Student: The target is a methyl-accepting chemotaxis protein (MCP) signaling protein from Burkholderiales.

Target sequence: MRQLGGEPHDAARLLQGMAQGDLTASIRVRPGDRDSVMACLQQTSASMEELDSTVTQNAENARQAKHTAQQASSVAQQGGEAVGKVGKVVSTMRGINDSSKRIADITSVIDSIAFQTNILALNAAESLRTQAQQRVDAVAVFPLRG

Starting minibinder: MSKEELKEILKELLKRHKEILEKLKESDEIFEEVFEILKEAKENSDSEEFKKYIKAVEKLAENFIENYLKVLKLIAKHWKIIKKILKE

Predicted complex (target, then binder):
């Protein structure tokens, strides 16, 4: 393991920010030291804010979809089966759910490896991340637009 | 930074990713409820009001899927960064 850039209190501040969910905390990076561990950790910490925001938006989208589905159910009368557009939505969501379960399993294995307590354990995480990327590729066959 | 400090930071980072994935899975479960609600709805597909609500659900599901994939891609990017830290 190579020497880390940055001062000890910078690392403690980053750890506190991560533990408190404060993803806006920044770590000073020396000019030209783009591959330093501190720069990589700062990049990841900043990206966690986008990840948390996106997940929060997904929860909001899910709740709104539930409310809208309840409205659809309220106007529905006795009669036939749900229409084909509902079937398409359901089929898409089931594909994502299967991939999400596999991703969670891989993440749990990575977490167990980290608890077995060595930075070298994260080399095994690289192999498991390849499996997670394979799941992302499988989900991408569904219709998606930016 | 000491080796022990780096190990703690990485543990916390991994814990945060796991928590985010659990939140994503909980949102996924809400969309399973959307399926059950609509599956129980019985309607002639010619209703304009029903069609409006179904179209709205379809758009929300598309946005959800887009964000879902973005989350997975960001997590994959973070693993690439962690890999780089370990190789250096």
């Amino acid at each position: 393991m190579r020497q880390l850039g940055g001062e000890p209190h910078d690392a403690a501040r980053l750890l506190q920010g991560m533990a408190q969910g404060d993803l806006t905390a920044s770590i000073r990076v020396r000019p030209g030291d783009r591959d330093s561990v501190m720069a990589c950790l700062q990049q990841t910490s900043a990206s966690m804010e986008e990840l948390d925001s996106t997940v929060t938006q997904n929860a909001e989208n899910a709740r709104q979809a539930k409310h809208t589905a309840q409205q659809a159910s309220s106007v529905a009368q006795q009669g036939g089966e749900a229409v084909g557009k509902v079937g398409k939505v359901v089929s898409t969501m089931r594909g994502i759910n299967d991939s999400s379960k596999r991703i969670a399993d891989i993440t749990s294995v990575i977490d167990s490896i980290a608890f077995q307590t060595n930075i070298l354990a994260l080399n095994a995480a690289e192999s498991l991340r390849t499996q997670a990327q394979q799941r992302v590729d499988a989900v991408a066959v569904f219709p998606l637009r930016g | 930074m000491s080796k022990e400090e780096l190990k703690e930071i990485l543990k916390e980072l991994l814990k945060r990713h796991k928590e985010i994935l659990e939140k994503l899975k909980e949102s996924d479960e809400i969309f399973e409820e959307v399926f059950e609600i609509l599956k129980e709805a019985k309607e002639n597909s010619d209703s304009e009001e029903f069609k409006k609500y179904i179209k709205a659900v379809e758009k929300l599901a598309e946005n959800f899927i887009e964000n879902y994939l973005k989350v997975l891609k960001l997590i994959a990017k973070h693993w690439k960064i962690i890999k780089k830290i370990l190789k250096e």

Tutor: All the structures and binding effects we discuss are computed, not measured.

Student: What does F31Y do in the binder?

Tutor: This mutant is predicted to bind better. Phe31, in the binder's first helix, lies against target Ala62, Ala65 and Met93. Tyrosine keeps those contacts, reaches target Ile96 and hydrogen-bonds to target Asn61. The site seems to suit a ring with a polar tip. This becomes the reference, the design on which mutants are built and judged until one improves on it.

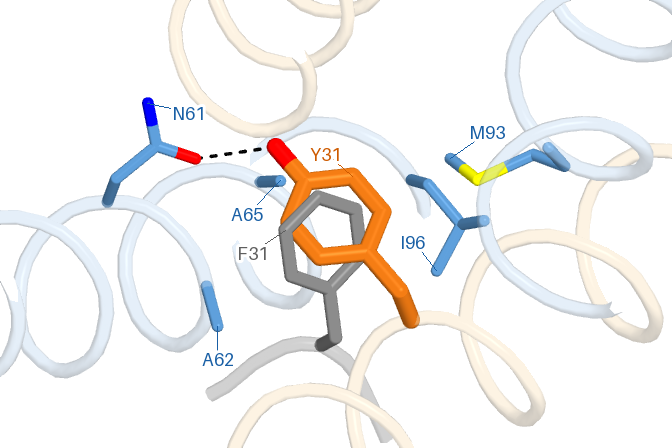
F31Y, with the old side chain gray, the new one orange, and target Asn61, Ala62, Ala65, Met93 and Ile96 blue. Throughout, dashed lines are the polar contacts of just the one model drawn; the discussion ignores those that don't recur across predictions.

Student: What about N44E/Y53N/V57H?

Tutor: Predicted binding is greatly reduced. In the binder's second helix, Tyr53 and Val57 cover the target around Thr68, Ala69 and Ala72, while loop residue Asn44 makes little contact. Losing that nonpolar cover may be the cause, but the mutant cannot be placed reliably, so its contacts are unknown.

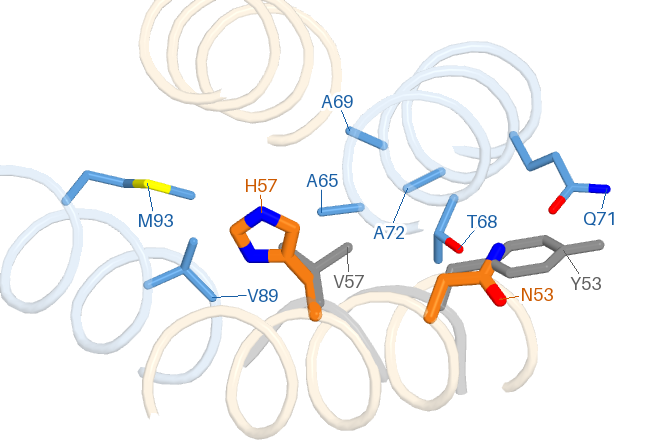
Y53N/V57H overlaid on the earlier pose, near target Thr68, Ala69, Gln71 and Ala72.

Student: And V71L/E88V?

Tutor: It is predicted to bind worse. Binder Leu71 meets target Leu51, Thr54 and Val55, just as valine does, and position 88 gives up only a glancing contact. The binder shifts, and its Ile54 leaves target Val86. Leucine's shape may fit less well, though neither change is isolated.

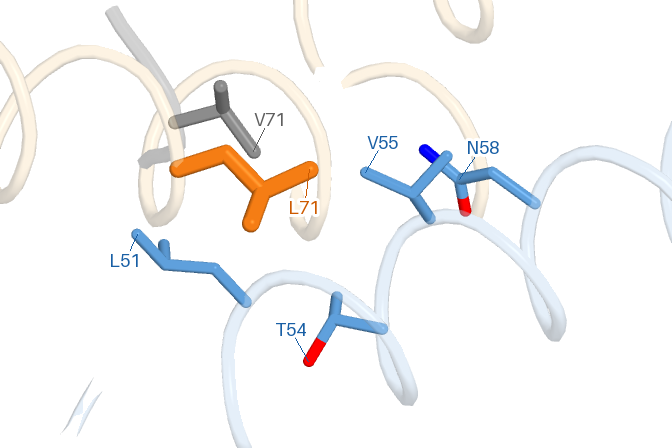
V71L beside target Leu51, Thr54 and Val55, with the old binder overlaid on the new pose.

Student: How does E5Q/E49R fare?

Tutor: Predicted binding is reduced. Binder position 49 touches target Val75 either way, but Gln5 loses glutamate's contact with target Ala11. The pose moves, separating binder Ile9 and Leu13 from target Ala11 and Met18 respectively, which may loosen the start of the first helix.

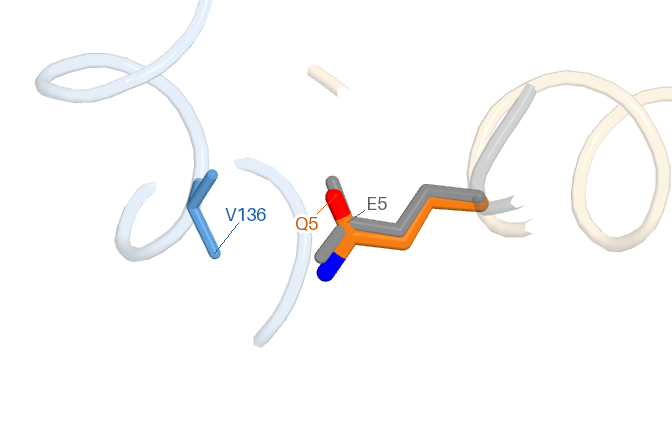
E5Q and target Val136, with the old binder overlaid on the new pose.

Student: What happens with V34A?

Tutor: The mutant is predicted to bind worse. Binder Val34 touches target Ala65, Lys66 and Met93. Alanine no longer reaches the methionine, and the binder shifts, shedding contacts elsewhere. Valine's extra nonpolar bulk probably helps seat the helix.

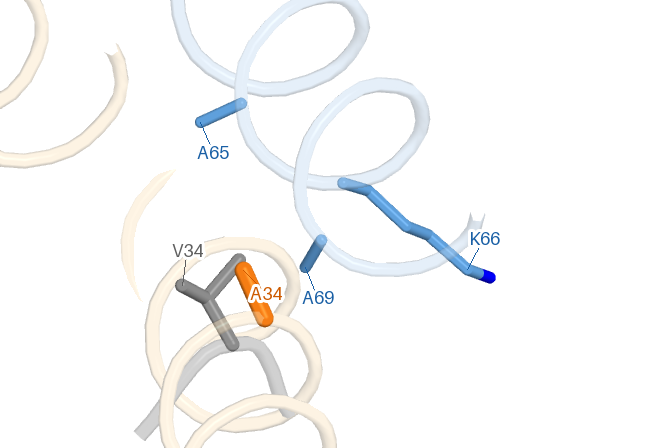
V34A near target Ala65, Lys66 and Ala69, with the old binder overlaid on the new pose.

Student: And D46Y, in the binder's connecting loop?

Tutor: It reduces predicted binding. The backbone hydrogen bond to target Glu81 survives, and tyrosine adds contact with target Val83. However, the pose changes and binder Ile9 and Leu13 lose packing, which may outweigh the local gain.

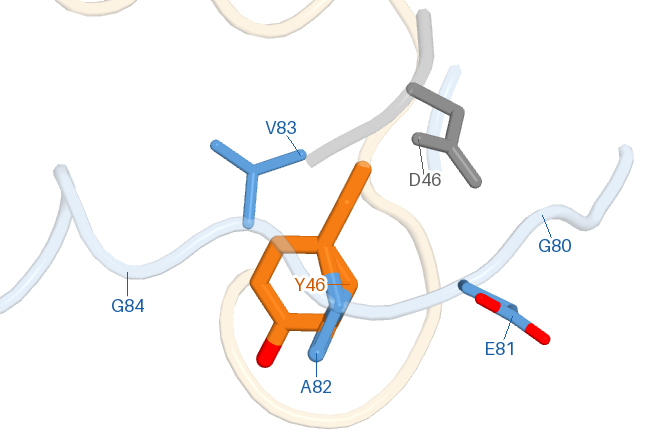
D46Y near target Glu81 and Val83, with the old binder overlaid on the new pose.

Student: What does I75V do?

Tutor: Predicted binding is essentially unchanged, so the reference stays. Both side chains rest on target Leu51, suggesting that a slightly smaller hydrophobic residue is enough here.

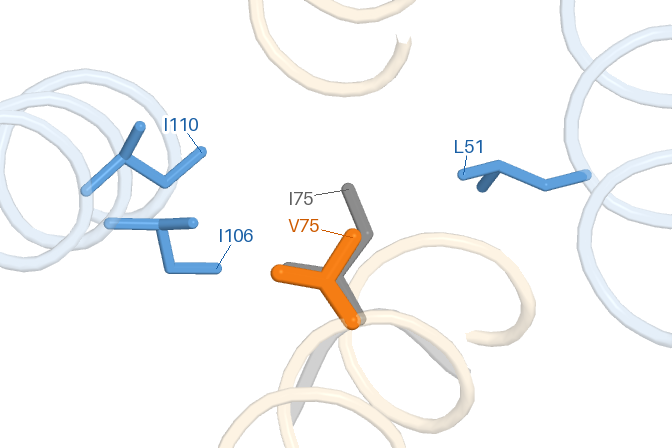
I75V with target Leu51, Ile106 and Ile110.

Student: How about S27I?

Tutor: It is predicted to bind much worse. Binder Ser27 only grazes target Asn58, Ala59 and Ala62. Isoleucine presses against the first two, the binder moves, and its Ile9 and Leu13 lose contacts. There may be too little room for a larger side chain.

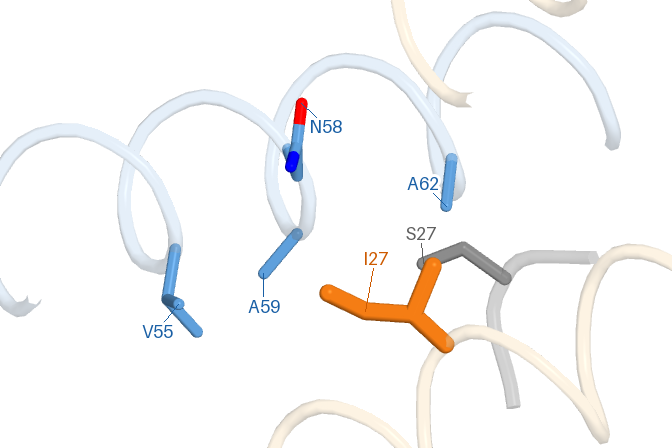
S27I with target Val55, Asn58, Ala59 and Ala62.

Student: And I30M/E49I/E88W?

Tutor: Predicted binding stays about level, and none is kept. Binder Met30 adds target Arg63 to isoleucine's contacts with Ala62 and Lys66. Binder Ile49 still meets target Val75, while the new tryptophan finds no lasting partner.

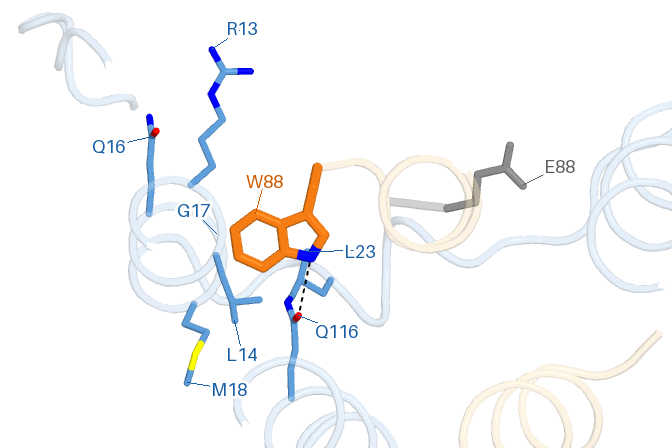
E88W with target Leu14, Met18 and Leu23, the old binder overlaid on the new pose.

Student: What comes of I65L/W79L?

Tutor: Predicted binding is improved, making this the reference. In the binder's second helix, Leu65 keeps target Thr92 and Ile96 and adds Gly95. Binder Leu79 keeps target Val109 and Ile113 and adds Ile110. Leucine may fit these largely nonpolar surfaces more snugly, but the credit belongs to the pair.

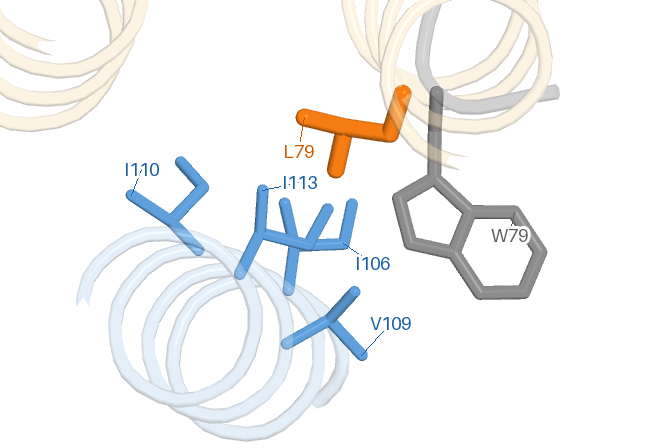
W79L with target Ile106, Val109, Ile110 and Ile113.

Student: What about H17R/I20L/N67M?

Tutor: This one is predicted to bind far worse. In the reference, binder His17 and Ile20 touch target Met48 and Leu51 respectively, and binder Asn67 hydrogen-bonds to target Asn58. Burying a charge or removing that bond could hurt, but the mutant has no dependable pose to check.

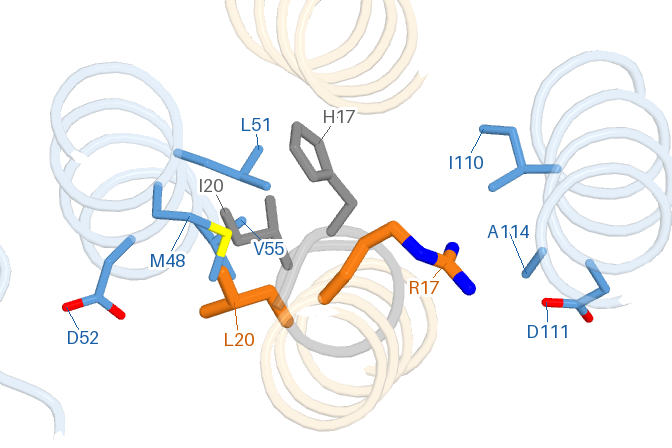
H17R/I20L with target Met48, Leu51, Asp52 and Val55.

Student: And K3W/Y31M/K42F?

Tutor: Predicted binding is sharply reduced. Binder Trp3 gains target Leu120, and binder position 42 trades target Ala76 for Val83 and Val86. Binder Met31, however, loses tyrosine's hydrogen bond to target Asn61 and its contact with Ile96. That fits the earlier benefit of tyrosine, although the other changes may contribute.

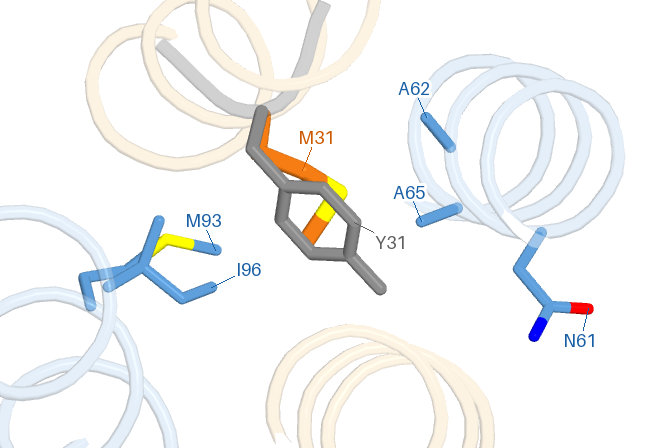
Y31M with target Asn61, Ala62, Ala65, Met93 and Ile96.

Student: How does E8D/I75T/L86Q do?

Tutor: It is predicted to bind worse. Binder position 8 has no stable contact either way, and position 75 moves from target Leu51 to Ile106. Binder Gln86 hydrogen-bonds to target Thr117, replacing leucine's packing against Thr117 and Leu120. Polar groups may be poor substitutes at these hydrophobic contacts.

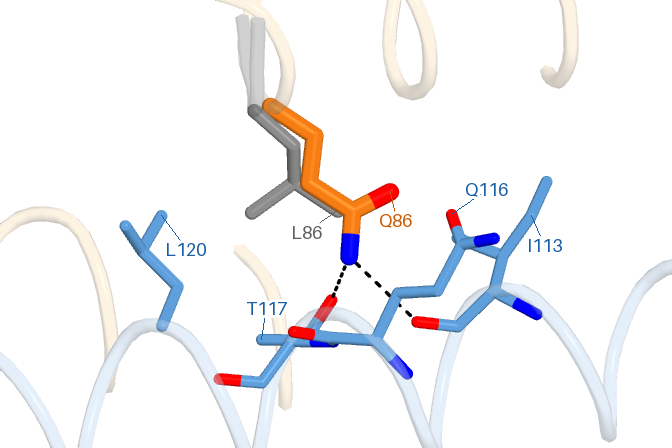
L86Q with target Ile113, Gln116, Thr117 and Leu120.

Student: And E8D alone?

Tutor: Predicted binding is about the same, so it is not kept, although the aspartate now touches target Leu15. This points to I75T, L86Q or both as the source of the previous loss.

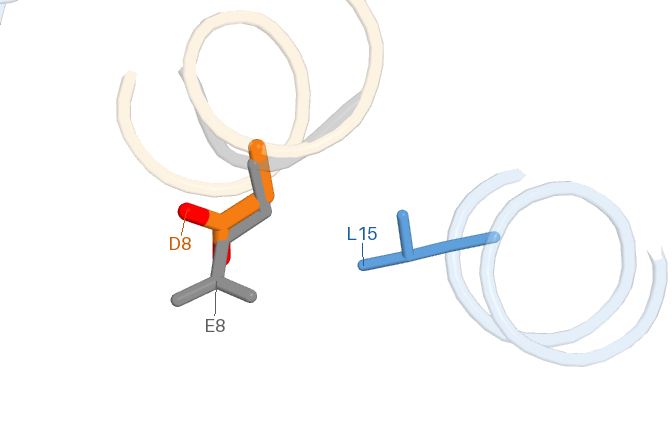
E8D with target Leu15.

Student: What does E12W do?

Tutor: It leaves predicted binding roughly unchanged and is not carried forward. Binder Glu12 has no consistent partner, whereas tryptophan lies against target Met18 and Leu23 and hydrogen-bonds to the Met18 backbone. The contacts don't explain why this brings no gain.

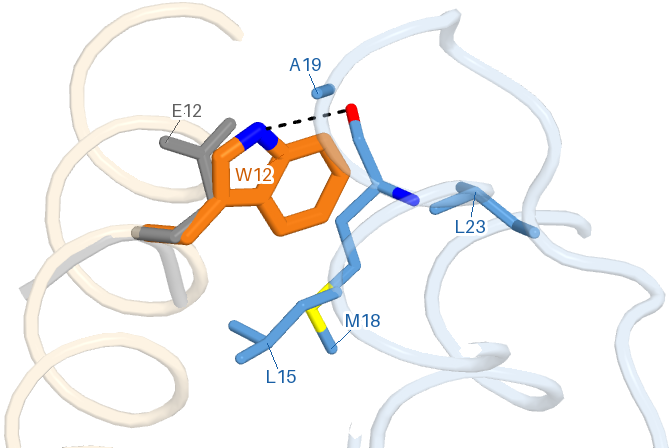
E12W with target Leu15, Met18, Ala19 and Leu23.

Student: How about K25L/I30E/E88Q?

Tutor: The mutant is predicted to bind better and becomes the reference. Binder Lys25 only brushes target Ile103, while leucine nestles among target Ile103, Gln131, Ala132 and Arg135. Binder Glu30 turns a packing contact with target Lys66 into a salt bridge. Binder position 88 leaves target Arg2 and makes little contact. Added packing and charge pairing are both plausible reasons, but neither is isolated.

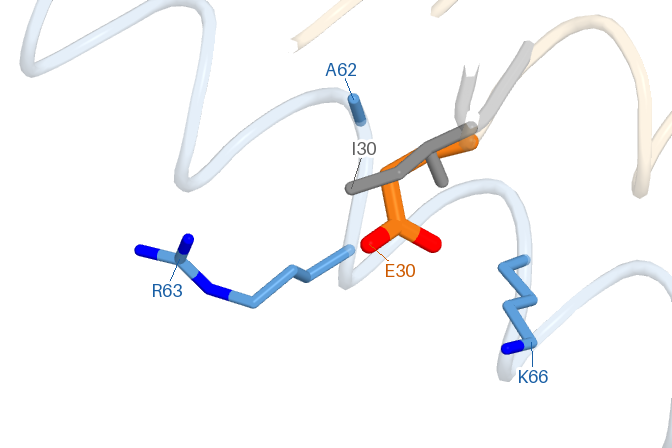
I30E with target Ala62, Arg63 and Lys66.

Student: And E30R/V71I?

Tutor: Predicted binding hardly changes, and the reference stands. Binder Arg30 loses the salt bridge and puts a like charge near target Lys66, while binder Ile71 keeps valine's partners. The bridge therefore seems dispensable, unless isoleucine compensates for it.

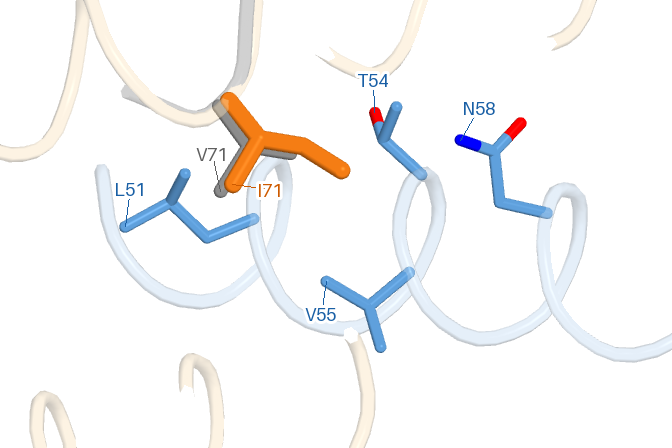
V71I with target Leu51, Thr54, Val55 and Asn58.

Student: What happens with E22M/S27R/N44D?

Tutor: Predicted binding is reduced. In the binder, position 22 loses target Leu128, Arg27 leans on target Ala59, and position 44 remains peripheral. The binder's N-terminus also loses contacts. Crowding at position 27 is a possible cause, though the changes cannot be separated.

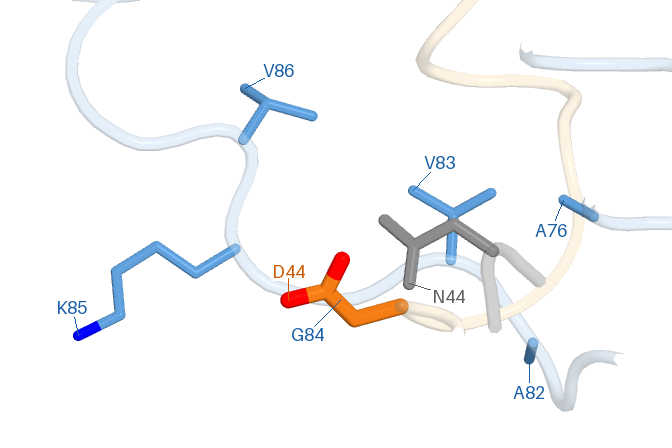
N44D with target Ala76, Ala82, Val83, Gly84 and Lys85.

Student: What does S27I do on this reference?

Tutor: It is again predicted to bind worse. Isoleucine turns serine's light touch on target Asn58 and Ala59 into packing, while binder Glu33 and Val34 lose packing against target Lys66 and Ala69 respectively. The added bulk probably nudges this stretch of helix away.

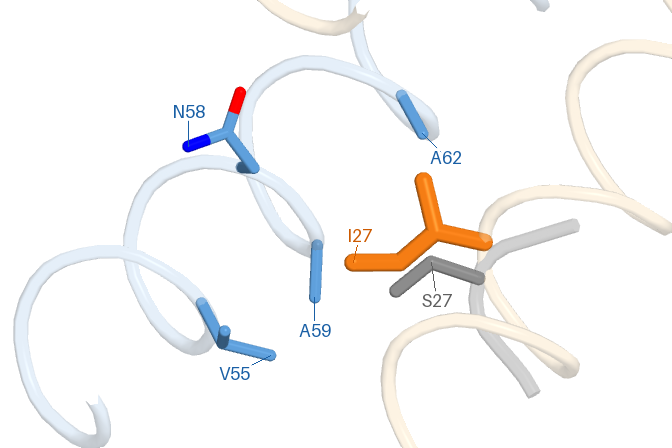
S27I beside target Val55, Asn58, Ala59 and Ala62.

Student: Which design is best overall?

Tutor: The one carrying K25L/I30E/F31Y/I65L/W79L/E88Q, which is predicted to bind far better than the start and has a confidently modelled interface.

Its sequence: MSKEELKEILKELLKRHKEILEKLLESDEEYEEVFEILKEAKENSDSEEFKKYIKAVEKLAENFLENYLKVLKLIAKHLKIIKKILKQ

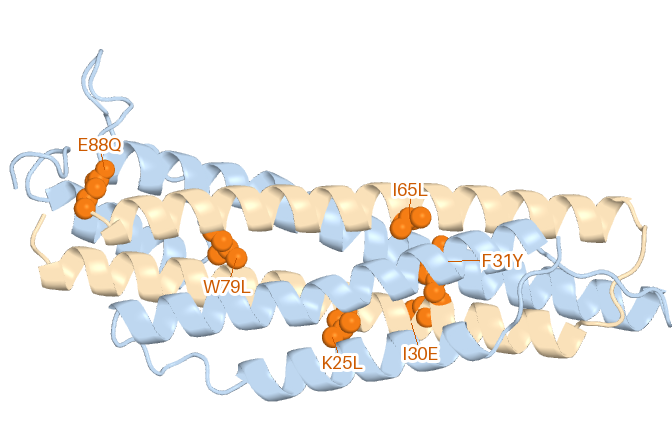
The final complex, with the target pale blue, the binder pale orange and side chains that differ from the start as orange spheres.

Student: What does this target want from a binder?

Tutor: The predictions favor two helices with long, mostly nonpolar contact faces. The clearest evidence is for binder Tyr31, which combines packing with a hydrogen bond to target Asn61, for binder Val34 beside it, and for a small residue at binder position 27. Leucines at binder positions 25, 65 and 79 are favored too, though only as parts of combined changes.

Grouped changes also suggest keeping the binder's hydrophobic contacts at Tyr53, Val57, Ile20 and Leu86, along with His17 and the hydrogen-bonding Asn67. Binder positions 71 and 75 accept valine or isoleucine, and position 30 appears to tolerate either charge.

The predictions argue against adding bulk at position 27, trimming Val34 or making the hydrophobic contacts polar. They also disfavor a new local contact that comes at the cost of packing elsewhere along the helices.